# Designing an Antibody Against Acylphosphatase

The target is acylphosphatase: MSDLASVQIAVYGLVQGVFFRYFTEQKARQLGLTGYVRNLPQEGTVEVRAEGERNKLETLINYLKVGPPTAKVTDVTTKWSEYTGGYFAFHIRH

The starting antibody Fv has these heavy (HC) and light (LC) chains, each numbered sequentially: VH: QVQLVQSGAEVKKPGSSVKVSCKVSGGSLRNYLYNWVRQAPGQGLEWMGRIITVFGFINYAQKFQGRVTITADESTSTAYMELSSLRSEDTAVYYCARGDDDGILDIWGQGTMVTVSS VL: DIQMTQSPSSLSASVGDRVTITCQASQDIYDWLNWYQHKPGKAPNLLISDASKLQTGVPSRFSGSGSGTHFTFTISSLQPEDIATYYCQHDLTADYLTFGQGTKLEIK

The predicted pose of the binder on its target:
Amino acid sequence: MSDLASVQIAVYGLVQGVFFRYFTEQKARQLGLTGYVRNLPQEGTVEVRAEGERNKLETLINYLKVGPPTAKVTDVTTKWSEYTGGYFAFHIRH
Amino acid sequence: QVQLVQSGAEVKKPGSSVKVSCKVSGGSLRNYLYNWVRQAPGQGLEWMGRIITVFGFINYAQKFQGRVTITADESTSTAYMELSSLRSEDTAVYYCARGDDDGILDIWGQGTMVTVSS
Amino acid sequence: DIQMTQSPSSLSASVGDRVTITCQASQDIYDWLNWYQHKPGKAPNLLISDASKLQTGVPSRFSGSGSGTHFTFTISSLQPEDIATYYCQHDLTADYLTFGQGTKLEIK
Repeated sequence: MSDLASVQIAVYGLVQGVFFRYFTEQKARQLGLTGYVRNLPQEGTVEVRAEGERNKLETLINYLKVGPPTAKVTDVTTKWSEYTGGYFAFHIRH
Repeated sequence: QVQLVQSGAEVKKPGSSVKVSCKVSGGSLRNYLYNWVRQAPGQGLEWMGRIITVFGFINYAQKFQGRVTITADESTSTAYMELSSLRSEDTAVYYCARGDDDGILDIWGQGTMVTVSS
Repeated sequence: DIQMTQSPSSLSASVGDRVTITCQASQDIYDWLNWYQHKPGKAPNLLISDASKLQTGVPSRFSGSGSGTHFTFTISSLQPEDIATYYCQHDLTADYLTFGQGTKLEIK
């Protein structure tokens, strides 16, 4: 496939306890992406691993920069890597 | 103390619809998810769908897609579930259940018996 | 869809017995499994979240363990008030939430 990719994303701000993980899951599934989203309680951040078409991954990243109405996103960082095909769906991890 | 208070029991004919209400008492409807779960006689718990009120996302179980409509009204702090094209196998107790950001169903309504009989 | 299979479907035990109920998932659900108690005429009651986290106010005789695809719920010393149907539940499927078929527990 000409442009499948993987991305590791960290979301900073007021992002836990605001349904951020549910927002992410809905957007990722609508975009046809696989992977996971979880809270990192010690850091107060949200971690996302997503795989799929690069343009869809970039669209997801743009959604994450805004988040749901109850969130206040202050920063989003990304680390791109090669597509693994190791995820069958997108879901929330705890 | 927050409670979920559901509408009363209903008897319905096949082919009709039922709309069950779930009022949040002692708290706000906002910033939670509300699930609908039913139990037919002699059967286990069956998830029907949910609404995430903060952004209005609604998810339906595939079995009920096309027959169930879940809504919420913030002005009355009430969630609703409407099931159409009723059949005898839809006879059940219907529960609403609230979840927080983790999705764990920690507060349940008292249940609404819906009986579908010809 | 992730299928949840509980064992046994029913059981009968004496007061003071150790009771064990299992839940098998058709695919890896990590530790994202909850246990509920459902007594006749009452709404379901959450006992354990995330496989092993005992909820506030739940007696310490209740416990849970497991991860991946195999999970265990235990009552260390059965009490008369524990008569109920017990359900495992997860939220990792296209259906977003699935209950096991339930285990009906009775006292001899």

All structures and outcomes here are a structural model's predictions, plausible but untested by experiment.

## The rim of the interface

Design 1 puts isoleucine in place of HC Val54 and glutamate in place of LC Tyr30, and computed binding is essentially unchanged. Glu30 forms a salt bridge with target Arg93, where tyrosine had no lasting contact, while Ile54 keeps target Thr70 but loses Phe19. The starting sequence remains the parent.

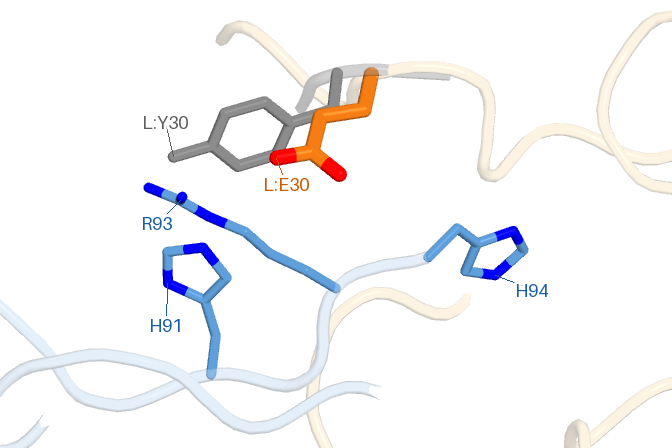
Glutamate (orange) in place of LC Tyr30 (gray), with target His91, Arg93 and His94 (blue). Only one of the repeated predictions is pictured each time, with dashes for its possible hydrogen bonds; the discussion ignores those that don't recur across predictions.

Design 2, with threonine in place of HC Phe57 and serine in place of LC Thr93, is computed to be neutral and is set aside. Thr57 hydrogen-bonds to target Gln26, and Ser93 to target Glu25 and Arg29. HC Asn59 loses its own bond to Gln26, so the new bonds may partly be an exchange.

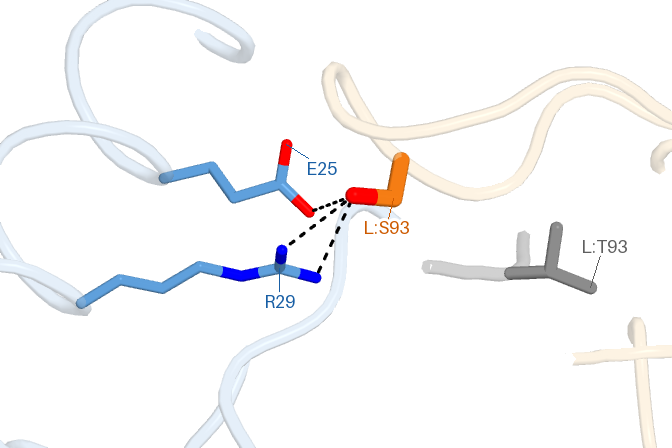
Serine in place of LC Thr93, with target Glu25 and Arg29 and the old binder overlaid on the new pose.

Design 3 has serine in place of HC Gly103 and lysine in place of LC Tyr96; with no real predicted change, the parent sequence stays. Like glycine, Ser103 bonds to target Tyr22. Lys96 gives up tyrosine's contacts with target Arg29, perhaps through charge repulsion, and the antibody shifts position.

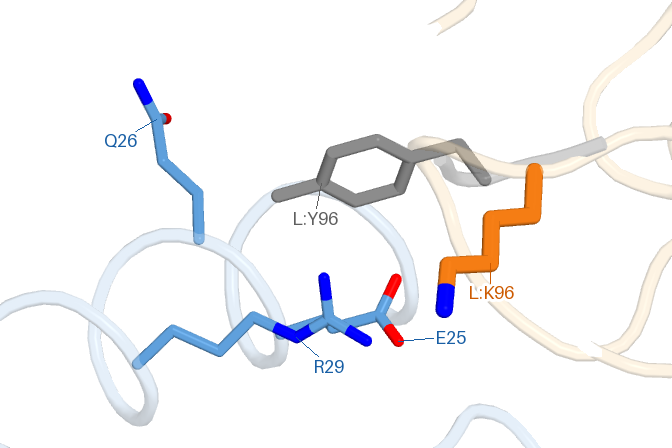
Lysine in place of LC Tyr96, with target Glu25, Gln26 and Arg29.

## The aromatic patch and the target's C-terminus

Design 4 combines leucine in place of HC Phe55 with glutamate in place of LC Tyr30, for a predicted gain. Leu55 retains target Phe19, Phe23 and Pro68 but releases Tyr22 and Pro69, while Glu30 only grazes target Arg93 and His94. LC Thr93 and Ala94 gain bonds to target Glu25, so a smaller hydrophobe may let the antibody settle differently, although neither substitution is tested alone. This becomes the parent sequence.

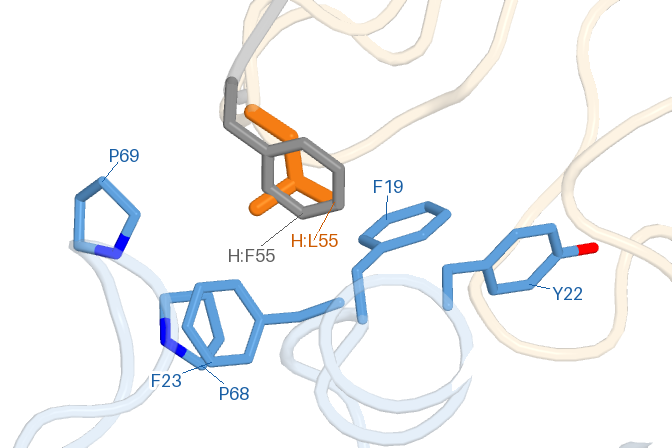
Leucine in place of HC Phe55, with target Phe19, Tyr22, Phe23, Pro68 and Pro69.

With serine in place of LC Trp32 and glutamate in place of LC Asp95, computed binding goes up in design 5. The longer Glu95 keeps the salt bridge to target Arg29 and adds close contact with it. Ser32 merely brushes target His94, whereas tryptophan covered Ile92, Arg93 and His94, so contacts alone do not explain the gain. Both substitutions are carried forward.

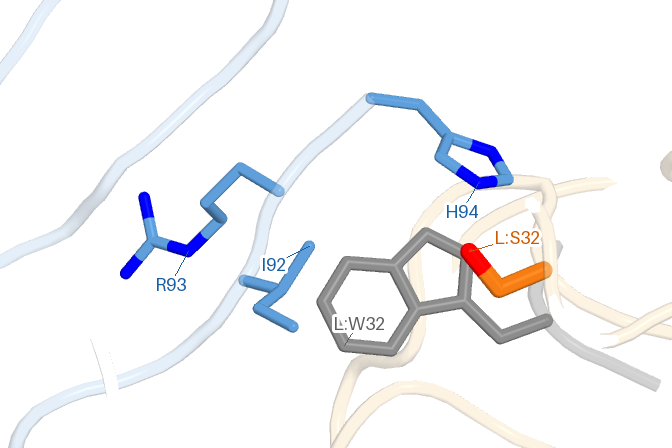
Serine in place of LC Trp32, with target Ile92, Arg93 and His94.

## Polar contacts along the target's helix and loops

Design 6 places aspartate in place of HC Asn31 and asparagine in place of LC Thr93, giving a predicted loss, and is discarded. Position 31 stays at the fringe of target Phe19 and Thr70. Asn93 trades threonine's bonds to target Glu25 and Arg29 for bonds to His91 and the Ile92 backbone, possibly a poorer arrangement.

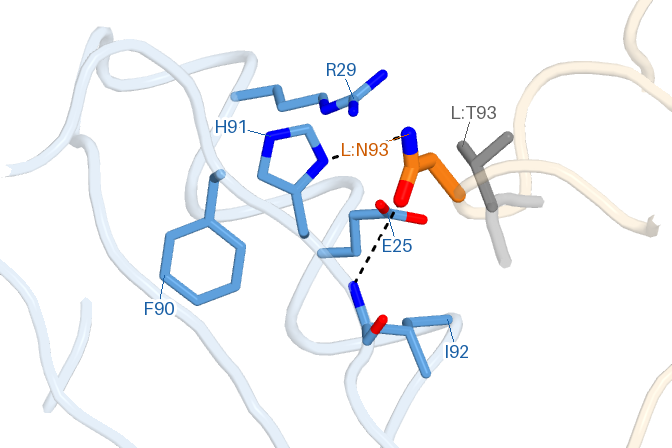
Asparagine in place of LC Thr93, with target Glu25, Arg29, Phe90, His91 and Ile92.

Phenylalanine in place of HC Asp101 and tyrosine in place of LC Glu30 make design 7, which is computed to be strongly unfavorable and is dropped. Asp101 bonds to the backbone of target Gly17 and Val18 and forms a salt bridge with Arg21. Phenylalanine occupies the same site but has no carboxylate for either job, the likeliest cause of the loss. Tyr30 still contacts target Arg93 but lacks glutamate's bond to the His94 backbone.

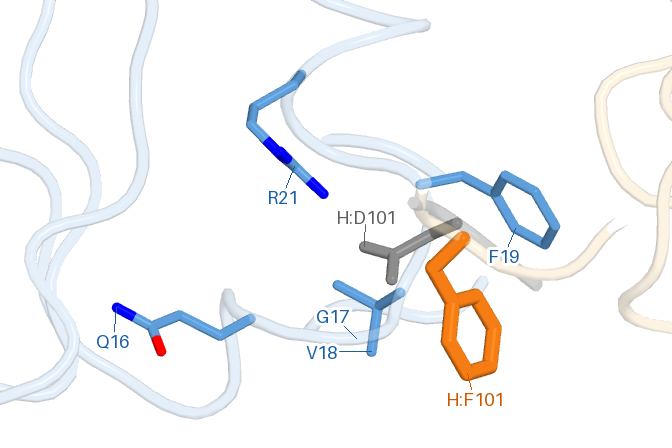
Phenylalanine in place of HC Asp101, with target Gln16, Gly17, Val18, Phe19 and Arg21.

Design 8 introduces alanine in place of HC Leu33 and serine in place of LC Ala94, and is computed to be favorable. The serine hydroxyl adds a bond to target Glu25 beside the existing backbone bond. Ala33 keeps target Phe19 but leaves Tyr22, while HC Asn31 gains a bond to target Thr70 and HC Asp101 one to the Phe19 backbone. Either substitution may contribute, and both enter the parent sequence.

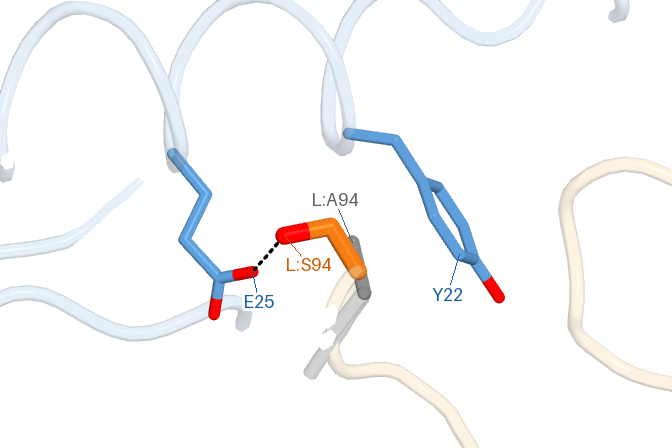
Serine in place of LC Ala94, with target Tyr22 and Glu25.

## The second HC loop and the third LC loop

In design 9, with leucine in place of HC Ile52 and aspartate in place of HC Gly103, computed binding goes down, and the parent sequence stands. Isoleucine spans target Phe19 and Tyr22, but leucine reaches only Phe19, suggesting that the position of the branch matters. Asp103 bonds to Tyr22, though a charge beside HC Asp101 and Asp102 may carry a cost.

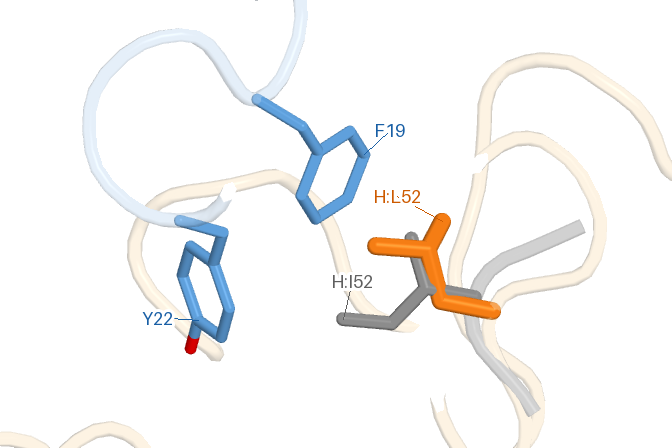
Leucine in place of HC Ile52, with target Phe19 and Tyr22.

Design 10 pairs isoleucine in place of HC Val54 with glycine in place of LC Leu92; predicted binding holds level, and neither is kept. Ile54 meets target Pro69 and Thr70 just as valine does. Glycine gives up most of leucine's contact with target Ile92 and His94, which therefore seems dispensable.

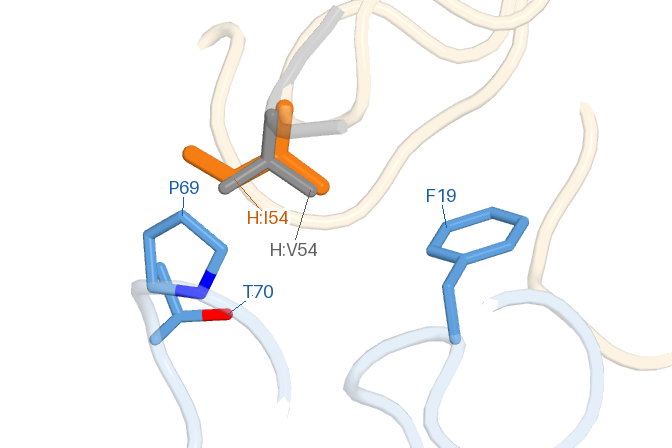
Isoleucine in place of HC Val54, with target Phe19, Pro69 and Thr70.

Phenylalanine in place of LC Leu92 and arginine in place of LC Thr93 leave design 11 computed to match the parent sequence, which is retained. Phe92 touches target His94 but not Ile92. Arg93 of the LC bonds to target His91 instead of Glu25, so losing that Glu25 bond cannot alone account for design 6.

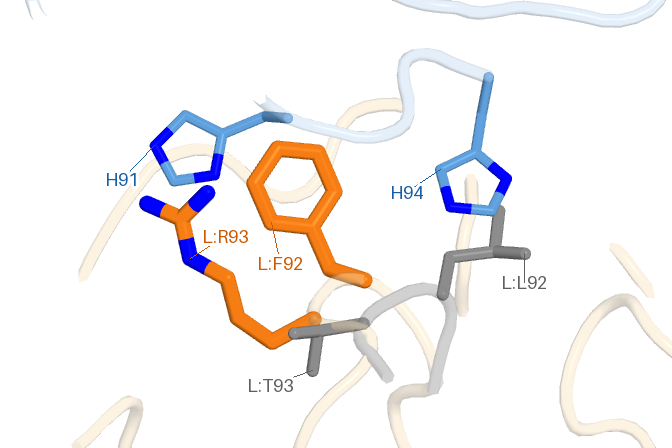
Phenylalanine in place of LC Leu92 and arginine in place of LC Thr93, with target His91 and His94 and the old binder overlaid on the new pose.

Design 12 carries glutamate in place of HC Arg50 and isoleucine in place of LC Thr93, a predicted loss that is not adopted. Either residue at position 50 only skims target Tyr22. Ile93 lies against target Tyr22 and Ile92 instead of bonding to Glu25, and LC Ser94 loses its Tyr22 contact and its backbone bond to Glu25. Disturbing this neighbor may be the cost, though the charge reversal could also matter.

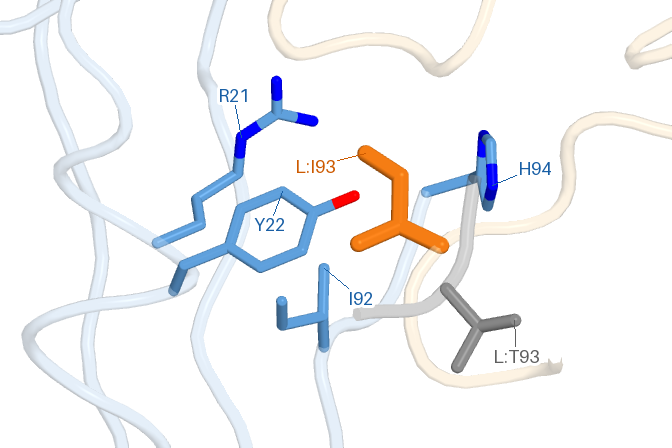
Isoleucine in place of LC Thr93, with target Arg21, Tyr22, Ile92 and His94 and the old binder overlaid on the new pose.

## Side-chain shape across the interface

Design 13 uses glutamine in place of LC Glu30 and isoleucine in place of LC Leu92, with no appreciable predicted effect, so the parent sequence stays. Gln30 bonds to the backbone of target Ile92 and His94, suggesting that charge is optional here. The new isoleucine makes only glancing contacts.

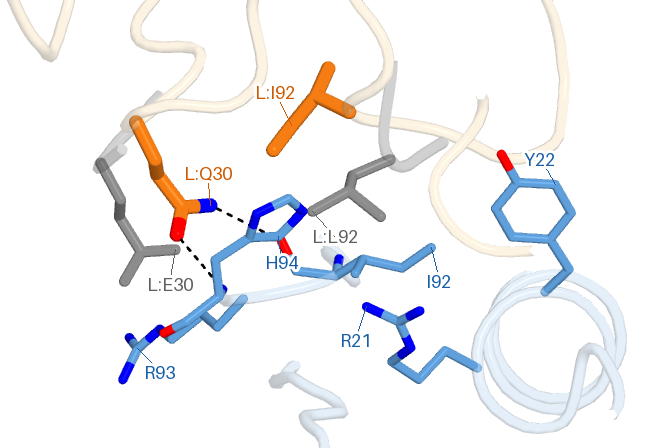
Glutamine in place of LC Glu30 and isoleucine in place of LC Leu92, with target Arg21, Tyr22, Ile92, Arg93 and His94.

With alanine in place of HC Ile52 and leucine in place of HC Phe57, design 14 shows a large predicted loss and is discarded. Ala52 loses target Tyr22, as leucine did in design 9. Leu57 loses target Phe23 and only brushes Gln26. Since threonine at 57 was tolerated in an earlier background, position 52 is the likelier cause, though the two may compound.

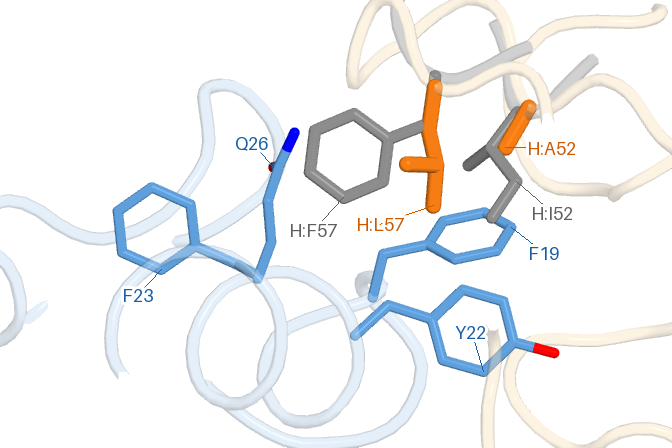
Alanine in place of HC Ile52 and leucine in place of HC Phe57, with target Phe19, Tyr22, Phe23 and Gln26.

Design 15 has tryptophan in place of HC Asn31 and methionine in place of LC Ser94; computed binding goes down sharply, and both are dropped. Trp31 still touches target Thr70, and Met94 spreads across target Tyr22, Glu25 and Gln26, but each forfeits a side-chain hydrogen bond. Added bulk apparently does not compensate.

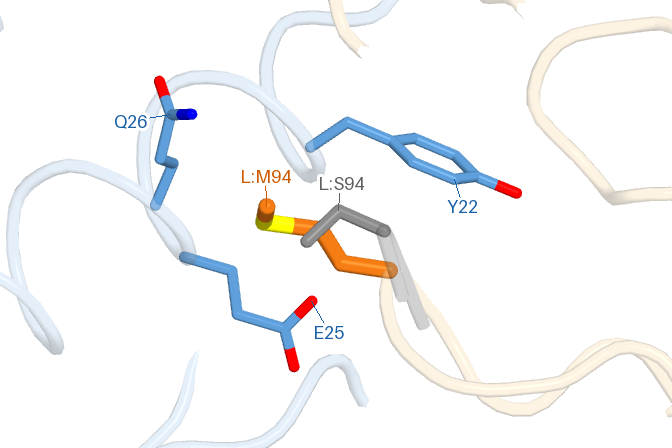
Methionine in place of LC Ser94, with target Tyr22, Glu25 and Gln26.

## What the target favors

The best sequence is design 8, a large predicted gain over the start, with a confidently modelled interface: VH: QVQLVQSGAEVKKPGSSVKVSCKVSGGSLRNYAYNWVRQAPGQGLEWMGRIITVLGFINYAQKFQGRVTITADESTSTAYMELSSLRSEDTAVYYCARGDDDGILDIWGQGTMVTVSS VL: DIQMTQSPSSLSASVGDRVTITCQASQDIEDSLNWYQHKPGKAPNLLISDASKLQTGVPSRFSGSGSGTHFTFTISSLQPEDIATYYCQHDLTSEYLTFGQGTKLEIK

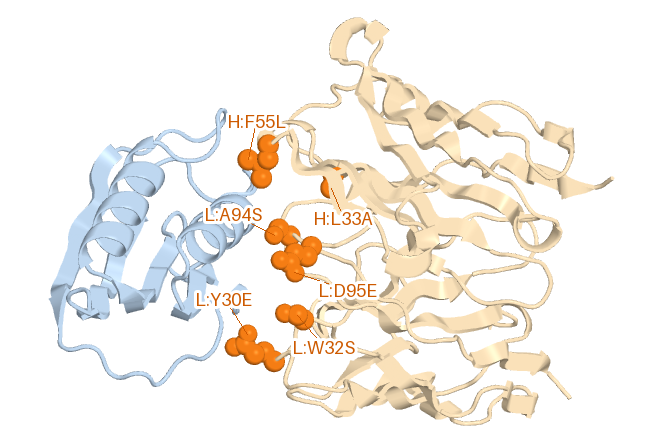
The final complex, with the target pale blue, the antibody pale orange and the substituted side chains as orange spheres.

The predictions favor aspartate at HC 101, engaging the target backbone from Gly17 to Phe19 and sharing Arg21 with HC Asp102. The target's Phe19, Tyr22 and Phe23 suit hydrophobic partners of particular shapes: HC Ile52 and Leu55, flanked by Ala33 and Phe57.

Around that core, the model prefers small hydroxyl side chains at LC 93 and 94 for target Glu25, glutamate at LC 95 for Arg29, and asparagine at HC 31 for Thr70. Near target His94, polar residues at LC 30 and 32 suffice, and LC 92 tolerates a wide range of sizes.

Although every substitution was tested in a pair, the predictions argue against removing the HC 101 carboxylate, shortening or reshaping HC Ile52, and replacing the hydrogen-bonding side chains at HC 31, LC 93 or LC 94 with bulkier hydrophobic ones.